A minibinder against a DUF2087 domain-containing protein

The target, from Actinomycetota and possibly one domain of the full protein: MTEQIDQFFNPDGTLISIPVKSAKKIAVLLHIARDLSPTAKYPEKELNAIIAKYHDDTAAIRRHMIEYGILERDSESVYWVSVNS

The starting minibinder, 69 residues long: QALPEWRGRTIVMNARKQPMPRRALRRARRAYARGEPLRMPSDGRLYRPVLIVRLKDGSTHVLLVEVPQ

Predicted complex (target, then binder):
């Protein structure tokens, strides 16, 4: 199945709101995560700067991404895209 | 403007442990590893897989961005 997510973004690419339902929320979070390299690690400040281009509440976005397992982080608040296979 | 142009379609392919999606997921993984585009049968459009993530619930999601022009 595919999820189209255009409806959750303004014409300038910023996020209107975080979707309530998991399928839409995950798709939105993945769209934001596309700016991340799957081979790079991001200190929290750098990750915030990337997320802030889409949504002001960067802490909420980081929290959701961790909760779903889109991102992982260490004890130093360095984040990376979860690589599972 | 640092954000990508929104006009290109962005879709997420969700493979929820279904026999038929396995082939589609395998094609997407291969395209992702090779940096190659993938034509989606559902709409005939050409996409580039840019992110593959397996979530904590075991589902696999592929973010696909339409090839511009």
């Amino acid at each position: 199945m595919t999820e189209q997510i255009d409806q959750f973004f303004n014409p300038d690419g910023t996020l209107i709101s975080i979707p309530v339902k998991s399928a839409k929320k995950i798709a939105v979070l993945l769209h934001i995560a596309r700016d991340l390299s799957p081979t790079a690690k991001y200190p929290e400040k750098e990750l915030n700067a990337i997320i802030a281009k889409y949504h002001d509440d960067t802490a909420a976005i980081r929290r959701h991404m961790i909760e779903y397992g889109i991102l992982e982080r260490d004890s130093e608040s360095v984040y990376w895209v979860s690589v599972n296979s | 403007q640092a954000l990508p142009e929104w006009r290109g379609r962005t879709i997420v392919m969700n493979a929820r442990k279904q026999p038929m999606p396995r082939r589609a997921l395998r094609r997407a993984r291969r395209a992702y590893a090779r940096g190659e585009p993938l034509r989606m049968p559902s709409d005939g459009r050409l996409y580039r897989p840019v992110l593959i993530v397996r979530l904590k619930d075991g589902s696999t999601h592929v973010l696909l961005v339409e090839v511009p022009q």

The site combines the target's N-terminal segment, a helical face running from Ile26 to Arg34, and a patch around Tyr68. The binder's first strand pairs with the N-terminal segment, its Val12 and Asn14 making backbone hydrogen bonds to target Glu3 and Met1. Its third and fourth strands lay Leu51, Val53, Leu55, His61, Leu63 and Val65 across the helical face, while its Lys56 reaches the Tyr68 patch from a loop.

Every structure and outcome here is computed, and none comes from a binding experiment. Mutations are always in the binder, and each mutant is built on and compared with the running best, initially the starting design.

1. W6H/Q18E changes two loop residues: Trp6 grazes target His31, and Gln18 has no regular partner. The modelled interaction is essentially unchanged, and neither mutation is kept. His6 brushes target Arg34 and Glu18 finds no lasting contact, so both positions seem peripheral in this design.

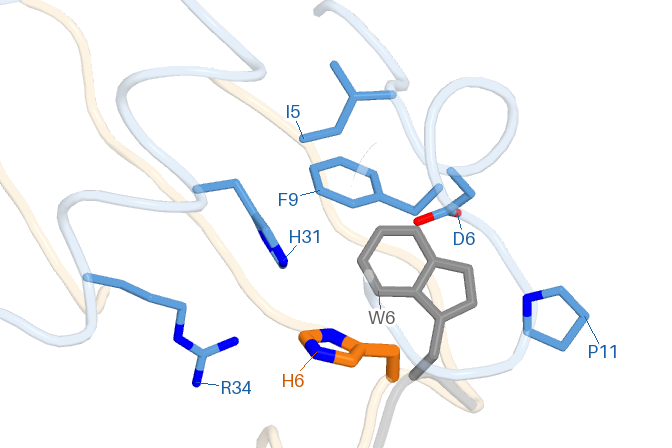
W6H near target His31 and Arg34, with the old side chain gray, the new one orange and target residues blue. Dashes in these pictures mark polar contacts in a single prediction; the discussion ignores those that don't recur across predictions.

2. R54L/K56R replaces Arg54, which skims target Gly69 and Ser85, and Lys56, which hydrogen-bonds to the backbone of target Ile66 and Tyr68 and lies against Tyr68 and Gly69. The modelled interaction holds about level, so the running best stands. Leu54 rests on target Asn84, while Arg56 keeps the hydrogen bonds and adds one to the backbone of target Glu67. Either long, basic side chain can probably serve these carbonyls at the helix end.

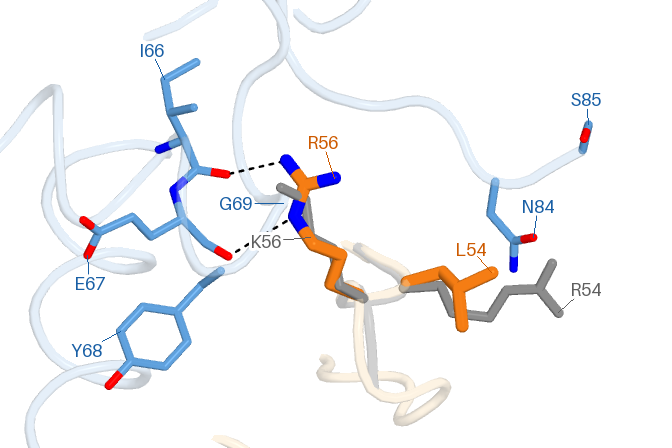
R54L/K56R with target Ile66 to Gly69, Asn84 and Ser85.

3. R54L/L63I pairs the same mutation of the marginal Arg54 with one at Leu63, which sits on target His31 and Arg34 from the fourth strand. There is no appreciable change in the modelled interaction, and the pair is dropped. Ile63 shifts to target Leu30, binder Thr10 gains hydrogen bonds to target His31 and Arg34, and binder Arg9 loses its bond to target Gln4. The gains and losses may simply cancel.

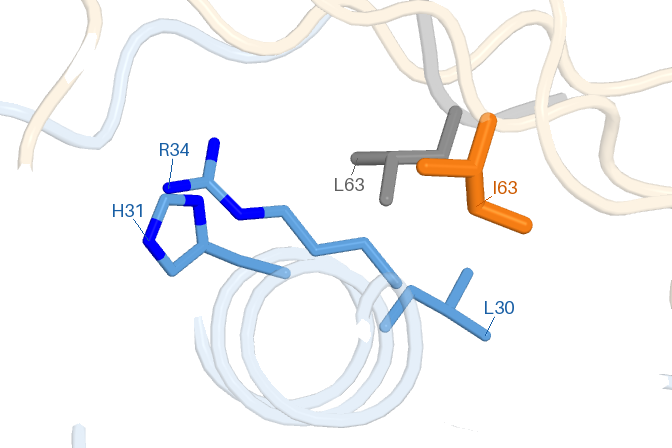
L63I beside target Leu30, His31 and Arg34.

4. W6L/V12R alters Trp6, at the fringe of target His31, and Val12, whose side chain nestles against target Ala27 and Leu30. The modelled interaction gets weaker, and the binder can no longer be placed reliably. A long, charged arginine plausibly suits that small hydrophobic patch poorly, though W6L may contribute.

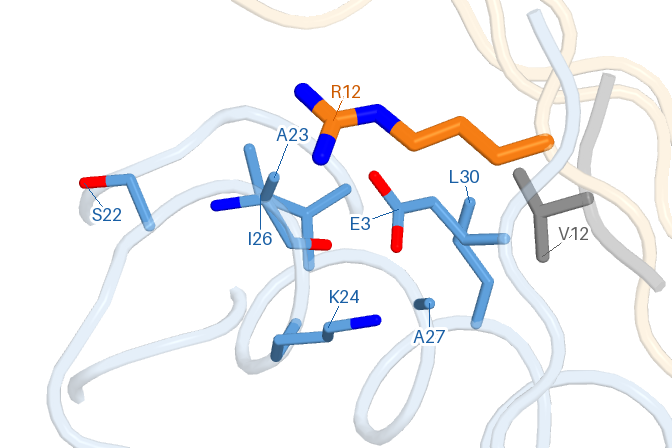
V12R laid onto the earlier design's pose, near target Glu3, Ala27 and Leu30.

5. R9A/R54D removes two arginines: Arg9, hydrogen-bonded from its loop to target Gln4, and Arg54, lightly touching target Gly69 and Ser85. The result is a weaker modelled interaction, with no dependable pose. The missing hydrogen-bond donor or an aspartate's poor fit in a strand could be responsible, but there are no contacts to judge from.

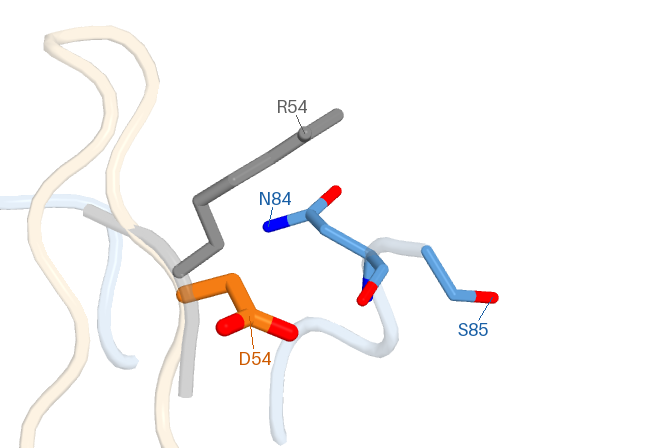
R54D laid onto the earlier design's pose, beside target Asn84 and Ser85.

6. R9Q/H61F again changes the partner of target Gln4, along with fourth-strand His61, which lies on target Ile26 and Leu30. The modelled interaction gets much weaker, and the binder's position becomes uncertain. Although those neighbours are hydrophobic, histidine's smaller ring or polarity may matter, as may the loss of Arg9.

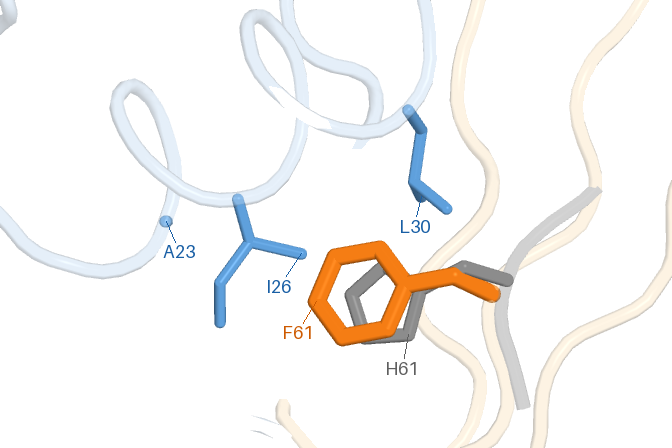
H61F with target Ala23, Ile26 and Leu30.

7. K56S/H61L shortens the lysine at the target's Tyr68 patch and replaces the histidine over target Ile26 and Leu30. The modelled interaction weakens, leaving no trustworthy pose. Serine is probably too short to reach the target Ile66 carbonyl, and leucine may not reproduce the fit of a flat, polar ring.

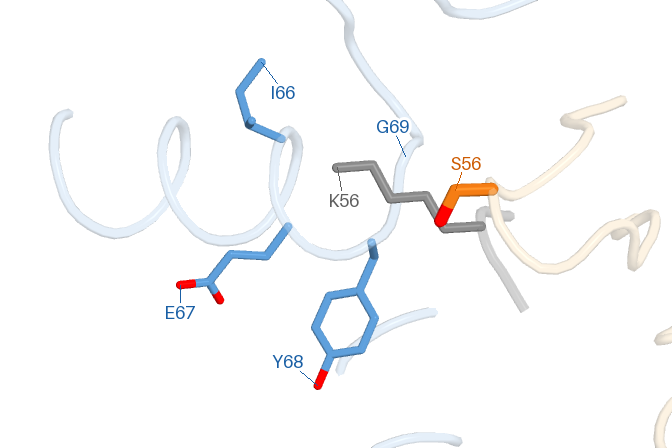
K56S beside target Ile66, Glu67, Tyr68 and Gly69.

8. V12F/R54H puts rings in place of Val12, on target Ala27 and Leu30, and Arg54, just touching target Gly69 and Ser85. This mutant has a weaker modelled interaction and no well-defined placement. Since position 54 has already accepted leucine, crowding by Phe12 is the likelier cause, though it is not isolated.

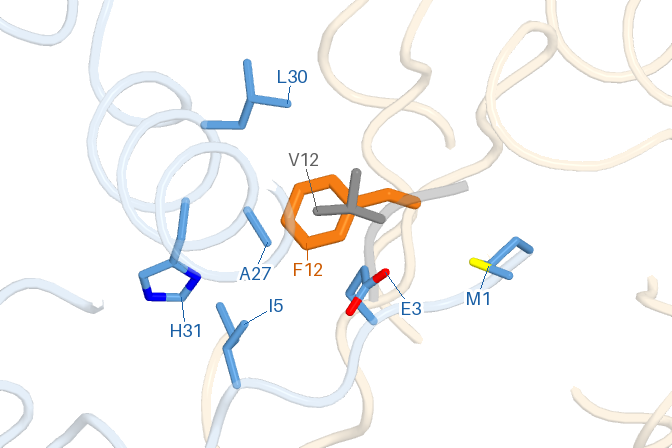
V12F among target Glu3, Ile5, Ala27 and Leu30.

9. V12L/L51A modestly enlarges the same valine and trims third-strand Leu51, which contacts target Ala33. Again the modelled interaction gets weaker and the pose is unresolved. Leucine lacks valine's strand-favoring beta branch, and alanine offers less packing surface; either could account for the loss.

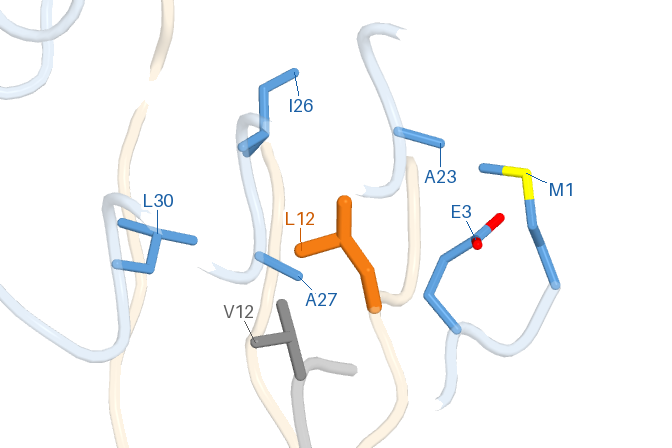
V12L near target Glu3, Ile26, Ala27 and Leu30.

10. W6H/R54Q revisits the glancing contacts of Trp6 with target His31 and of Arg54 with target Gly69 and Ser85. The modelled interaction stays much the same, and the starting design remains the running best. His6 has no consistent partner and Gln54 only skims the surface, suggesting that neither position bears much load.

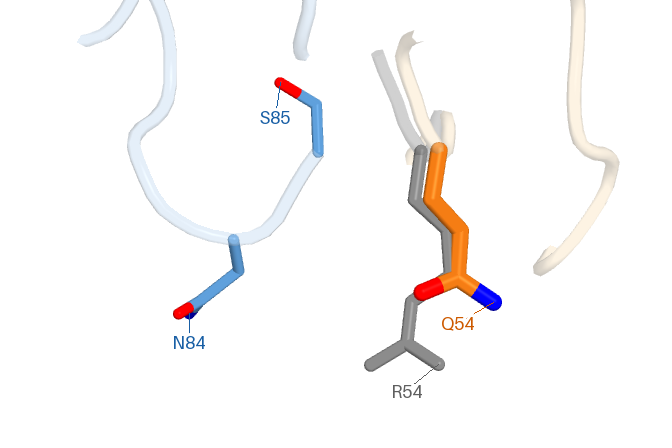
R54Q beside target Asn84 and Ser85.

11. V12F/Y32F changes the valine on target Ala27 and Leu30 together with Tyr32, a helix residue that grazes target Pro38. The modelled interaction is weaker, with no reliable pose. Every larger residue tried at position 12 has now accompanied a loss, whatever the second mutation, which points to limited room there.

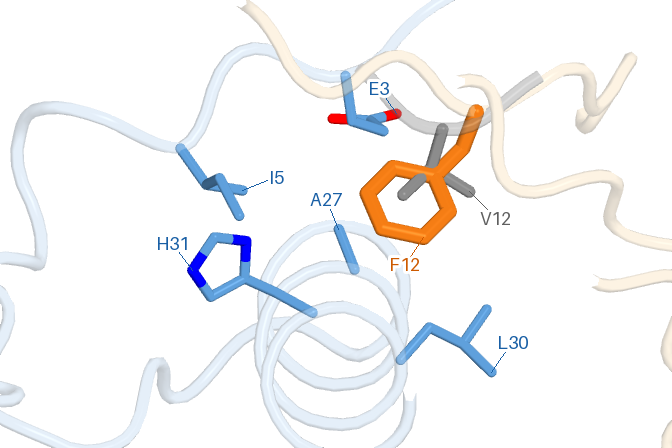
V12F with target Glu3, Ala27, Leu30 and His31.

12. V50I/V65E alters two strand residues by target Arg34, which Val50 only brushes and Val65 rests against. The modelled interaction gets much stronger, and this mutant becomes the running best. Ile50 now packs against that arginine and Glu65 forms a salt bridge with it, a pairing that plausibly satisfies both its aliphatic stem and its charged tip. Binder Arg7 also settles against it despite the like charge, and binder Arg9 trades target Gln4 for a salt bridge with target Asp6.

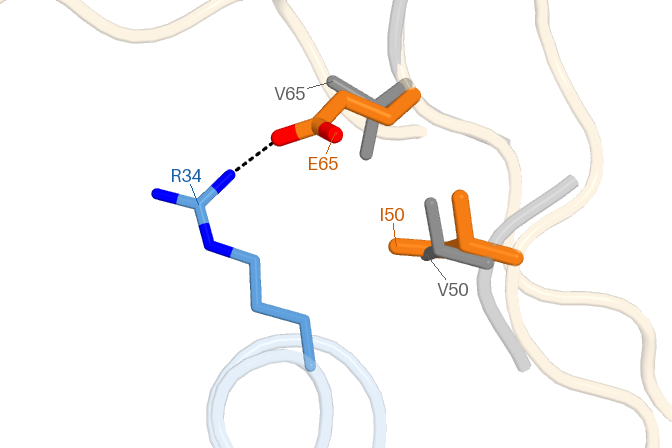
V50I/V65E around target Arg34.

13. T10R/V12A changes the first strand, where Thr10 now hydrogen-bonds to target His31 and contacts target Arg34, and Val12 still covers target Ala27 and Leu30. The modelled interaction weakens sharply, and no credible pose remains. Alanine may underfill the valine's patch, while Arg10 would bring bulk and positive charge close to target Arg34.

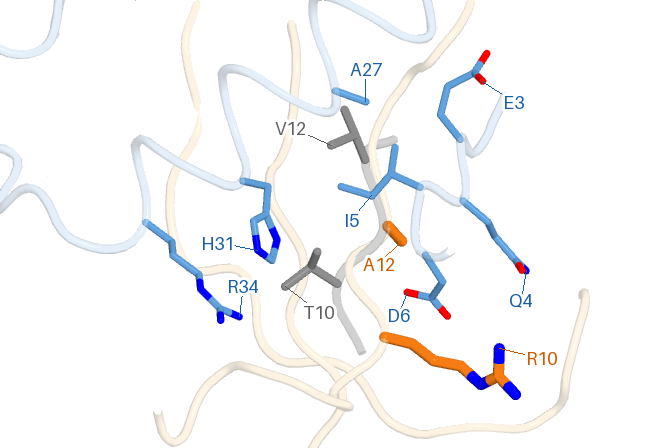
T10R/V12A laid onto the earlier design's pose, near target Glu3, Ala27, His31 and Arg34.

14. R7E/K56V reverses the charge of Arg7, lying against target Arg34, and replaces the lysine bonded to target Ile66 and Tyr68. A much weaker modelled interaction follows. Glu7 makes no lasting contact, so the opposite charge yields no salt bridge. Val56 keeps the backbone bond to target Tyr68 but loses target Ile66 and Gly69, consistent with a need for a long hydrogen-bond donor.

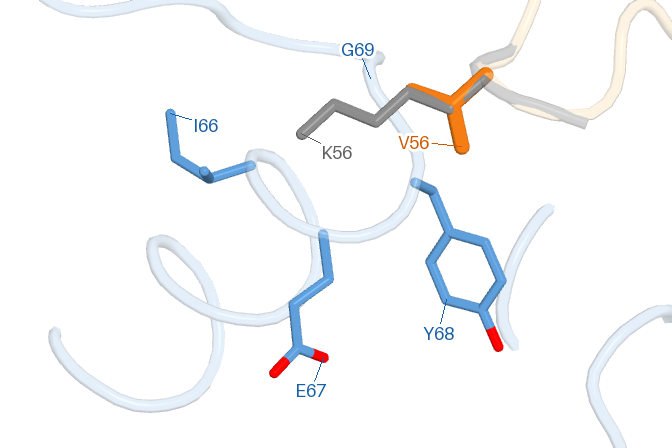
K56V with target Ile66, Glu67, Tyr68 and Gly69.

15. I11L/Q18E changes first-strand Ile11, which now leans on target Gln4, and Gln18, still without a partner. The modelled interaction becomes much stronger, and both mutations join the running best. Leu11 packs against target Thr2 and Glu18 hydrogen-bonds to the backbone of target Met1, probably securing the N-terminal segment. Q18E made no evident difference alongside W6H, so the gain may come from Leu11 or depend on the new context.

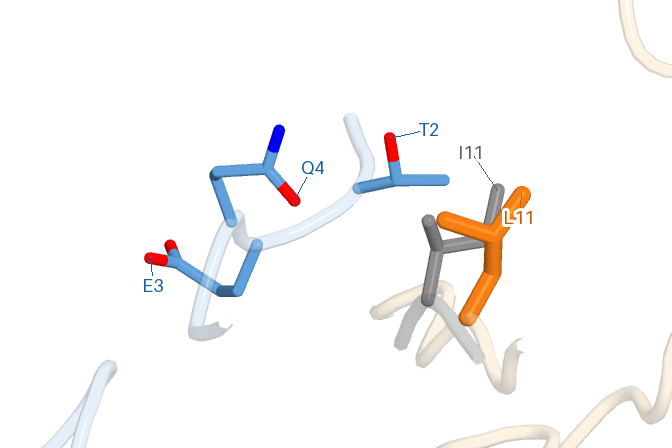
I11L beside target Thr2, Glu3 and Gln4.

16. K17D/E65V replaces loop residue Lys17, which lies on target Met1, and reverts Glu65, the salt-bridge partner of target Arg34. The modelled interaction gets far weaker. Both new residues make only glancing contact, and the binder also loses a salt bridge from its Arg7 to target Asp35 and a hydrogen bond from its Gly8 backbone to target Arg34. Both regions appear to loosen, so neither mutation can take all the blame.

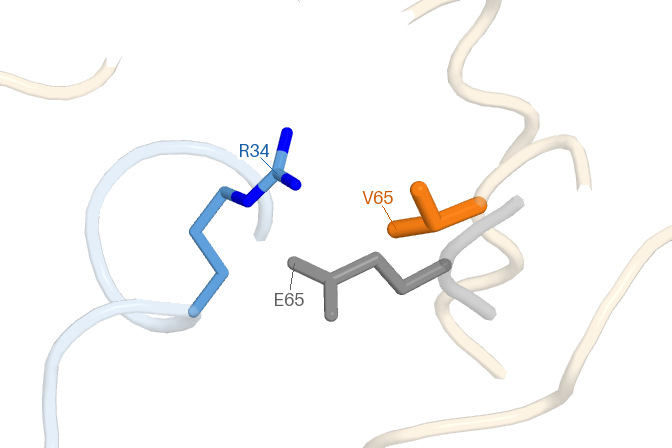
E65V next to target Arg34.

17. T10V/K17G removes the Thr10 hydroxyl by target His31 and Arg34, and the Lys17 side chain on target Met1. This too greatly weakens the modelled interaction. Val10 still touches target His31 but loses the hydrogen bond and the contact with target Arg34, while Gly17 holds nothing. Valine closely matches threonine in shape, so the hydroxyl may matter, although Gly17 could explain the loss as well.

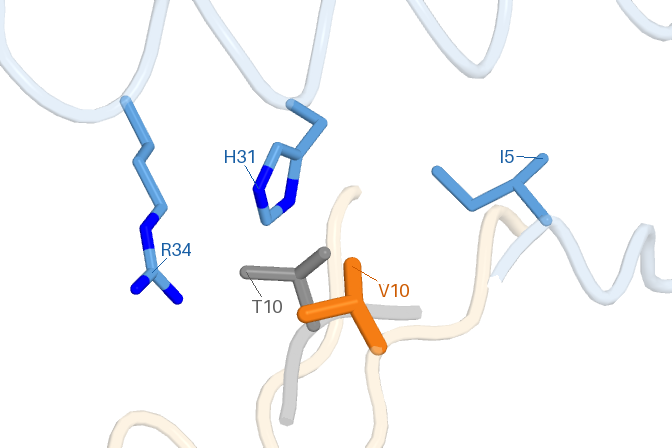
T10V with target Ile5, His31 and Arg34.

18. Q1R/K17E changes the unengaged Gln1 and reverses the charge of Lys17 on target Met1. The modelled interaction is again much weaker. Arg1 brushes target Lys53, Glu17 has no stable partner, and the binder loses polar contacts with target His31, Arg34 and Asp35. Losing Lys17 is common to this mutant and the previous two, suggesting that its long chain or positive charge helps hold the arrangement.

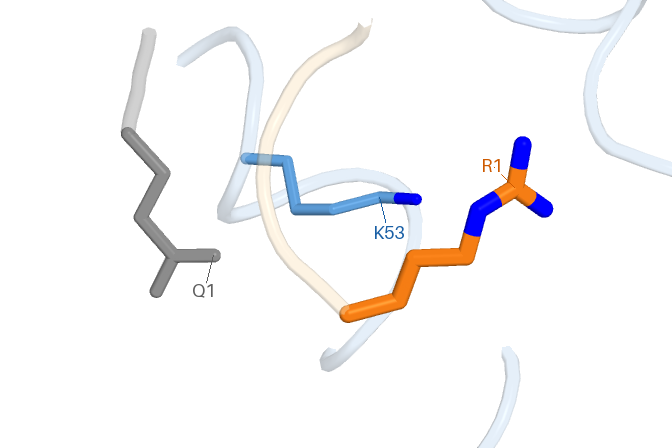
Q1R near target Lys53, with the earlier binder laid onto the mutant's pose.

19. L51I/L55H alters two third-strand leucines, Leu51 on target Ala33 and Pro38, and Leu55 on target Ile26 and Ile70. The modelled interaction gets much weaker, and the binder docks differently. Ile51 now meets target Glu3, Ala23 and Ile26, while His55 meets target Leu30, His31 and Arg34. A polar ring probably fits poorly against the two target isoleucines, though the altered branching at position 51 may contribute.

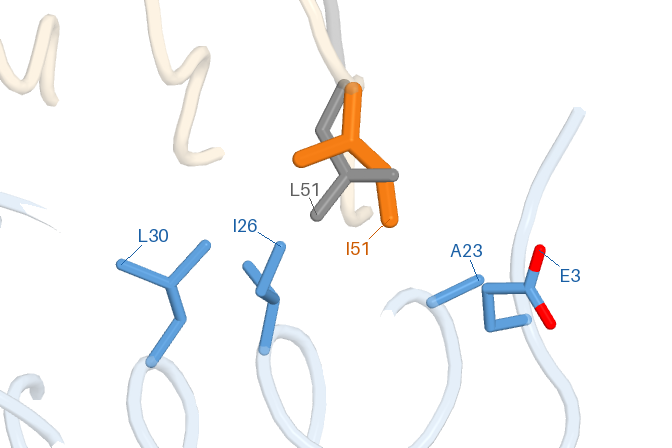
L51I with target Glu3, Ala23, Ile26 and Leu30, the earlier binder laid onto the mutant's pose.

The best design overall is mutant 15, which carries I11L/Q18E/V50I/V65E and has a confidently placed interface and a much stronger modelled interaction than the start: QALPEWRGRTLVMNARKEPMPRRALRRARRAYARGEPLRMPSDGRLYRPILIVRLKDGSTHVLLEEVPQ

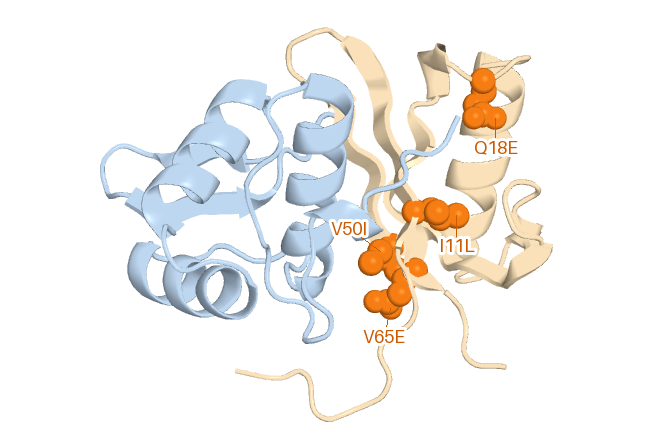
The final complex, with the target pale blue, the binder pale orange and side chains that differ from the start as orange spheres.

The predictions favor a binder that holds the target's N-terminal segment and surrounds its Arg34, although paired mutations make each residue's role an inference. Along that segment they favor a small, beta-branched Val12, backbone-paired with target Glu3, plus Leu11 on target Thr2, and Lys17 and Glu18 at target Met1. Around target Arg34 they favor hydrophobic Ile50 and acidic Glu65, with Thr10 hydrogen-bonding to target His31. Binder Leu51, Leu55, His61 and an aliphatic residue at 63 cover the hydrophobic face, and lysine or arginine at 56 reaches the backbone near target Tyr68.

Binder positions 6 and 54 appear to allow some variation. The changes predicted to be worth avoiding are resizing Val12, shortening Lys56, replacing Thr10 or Lys17, making His61 purely hydrophobic, putting a polar ring at 55, and giving up the acid that faces target Arg34.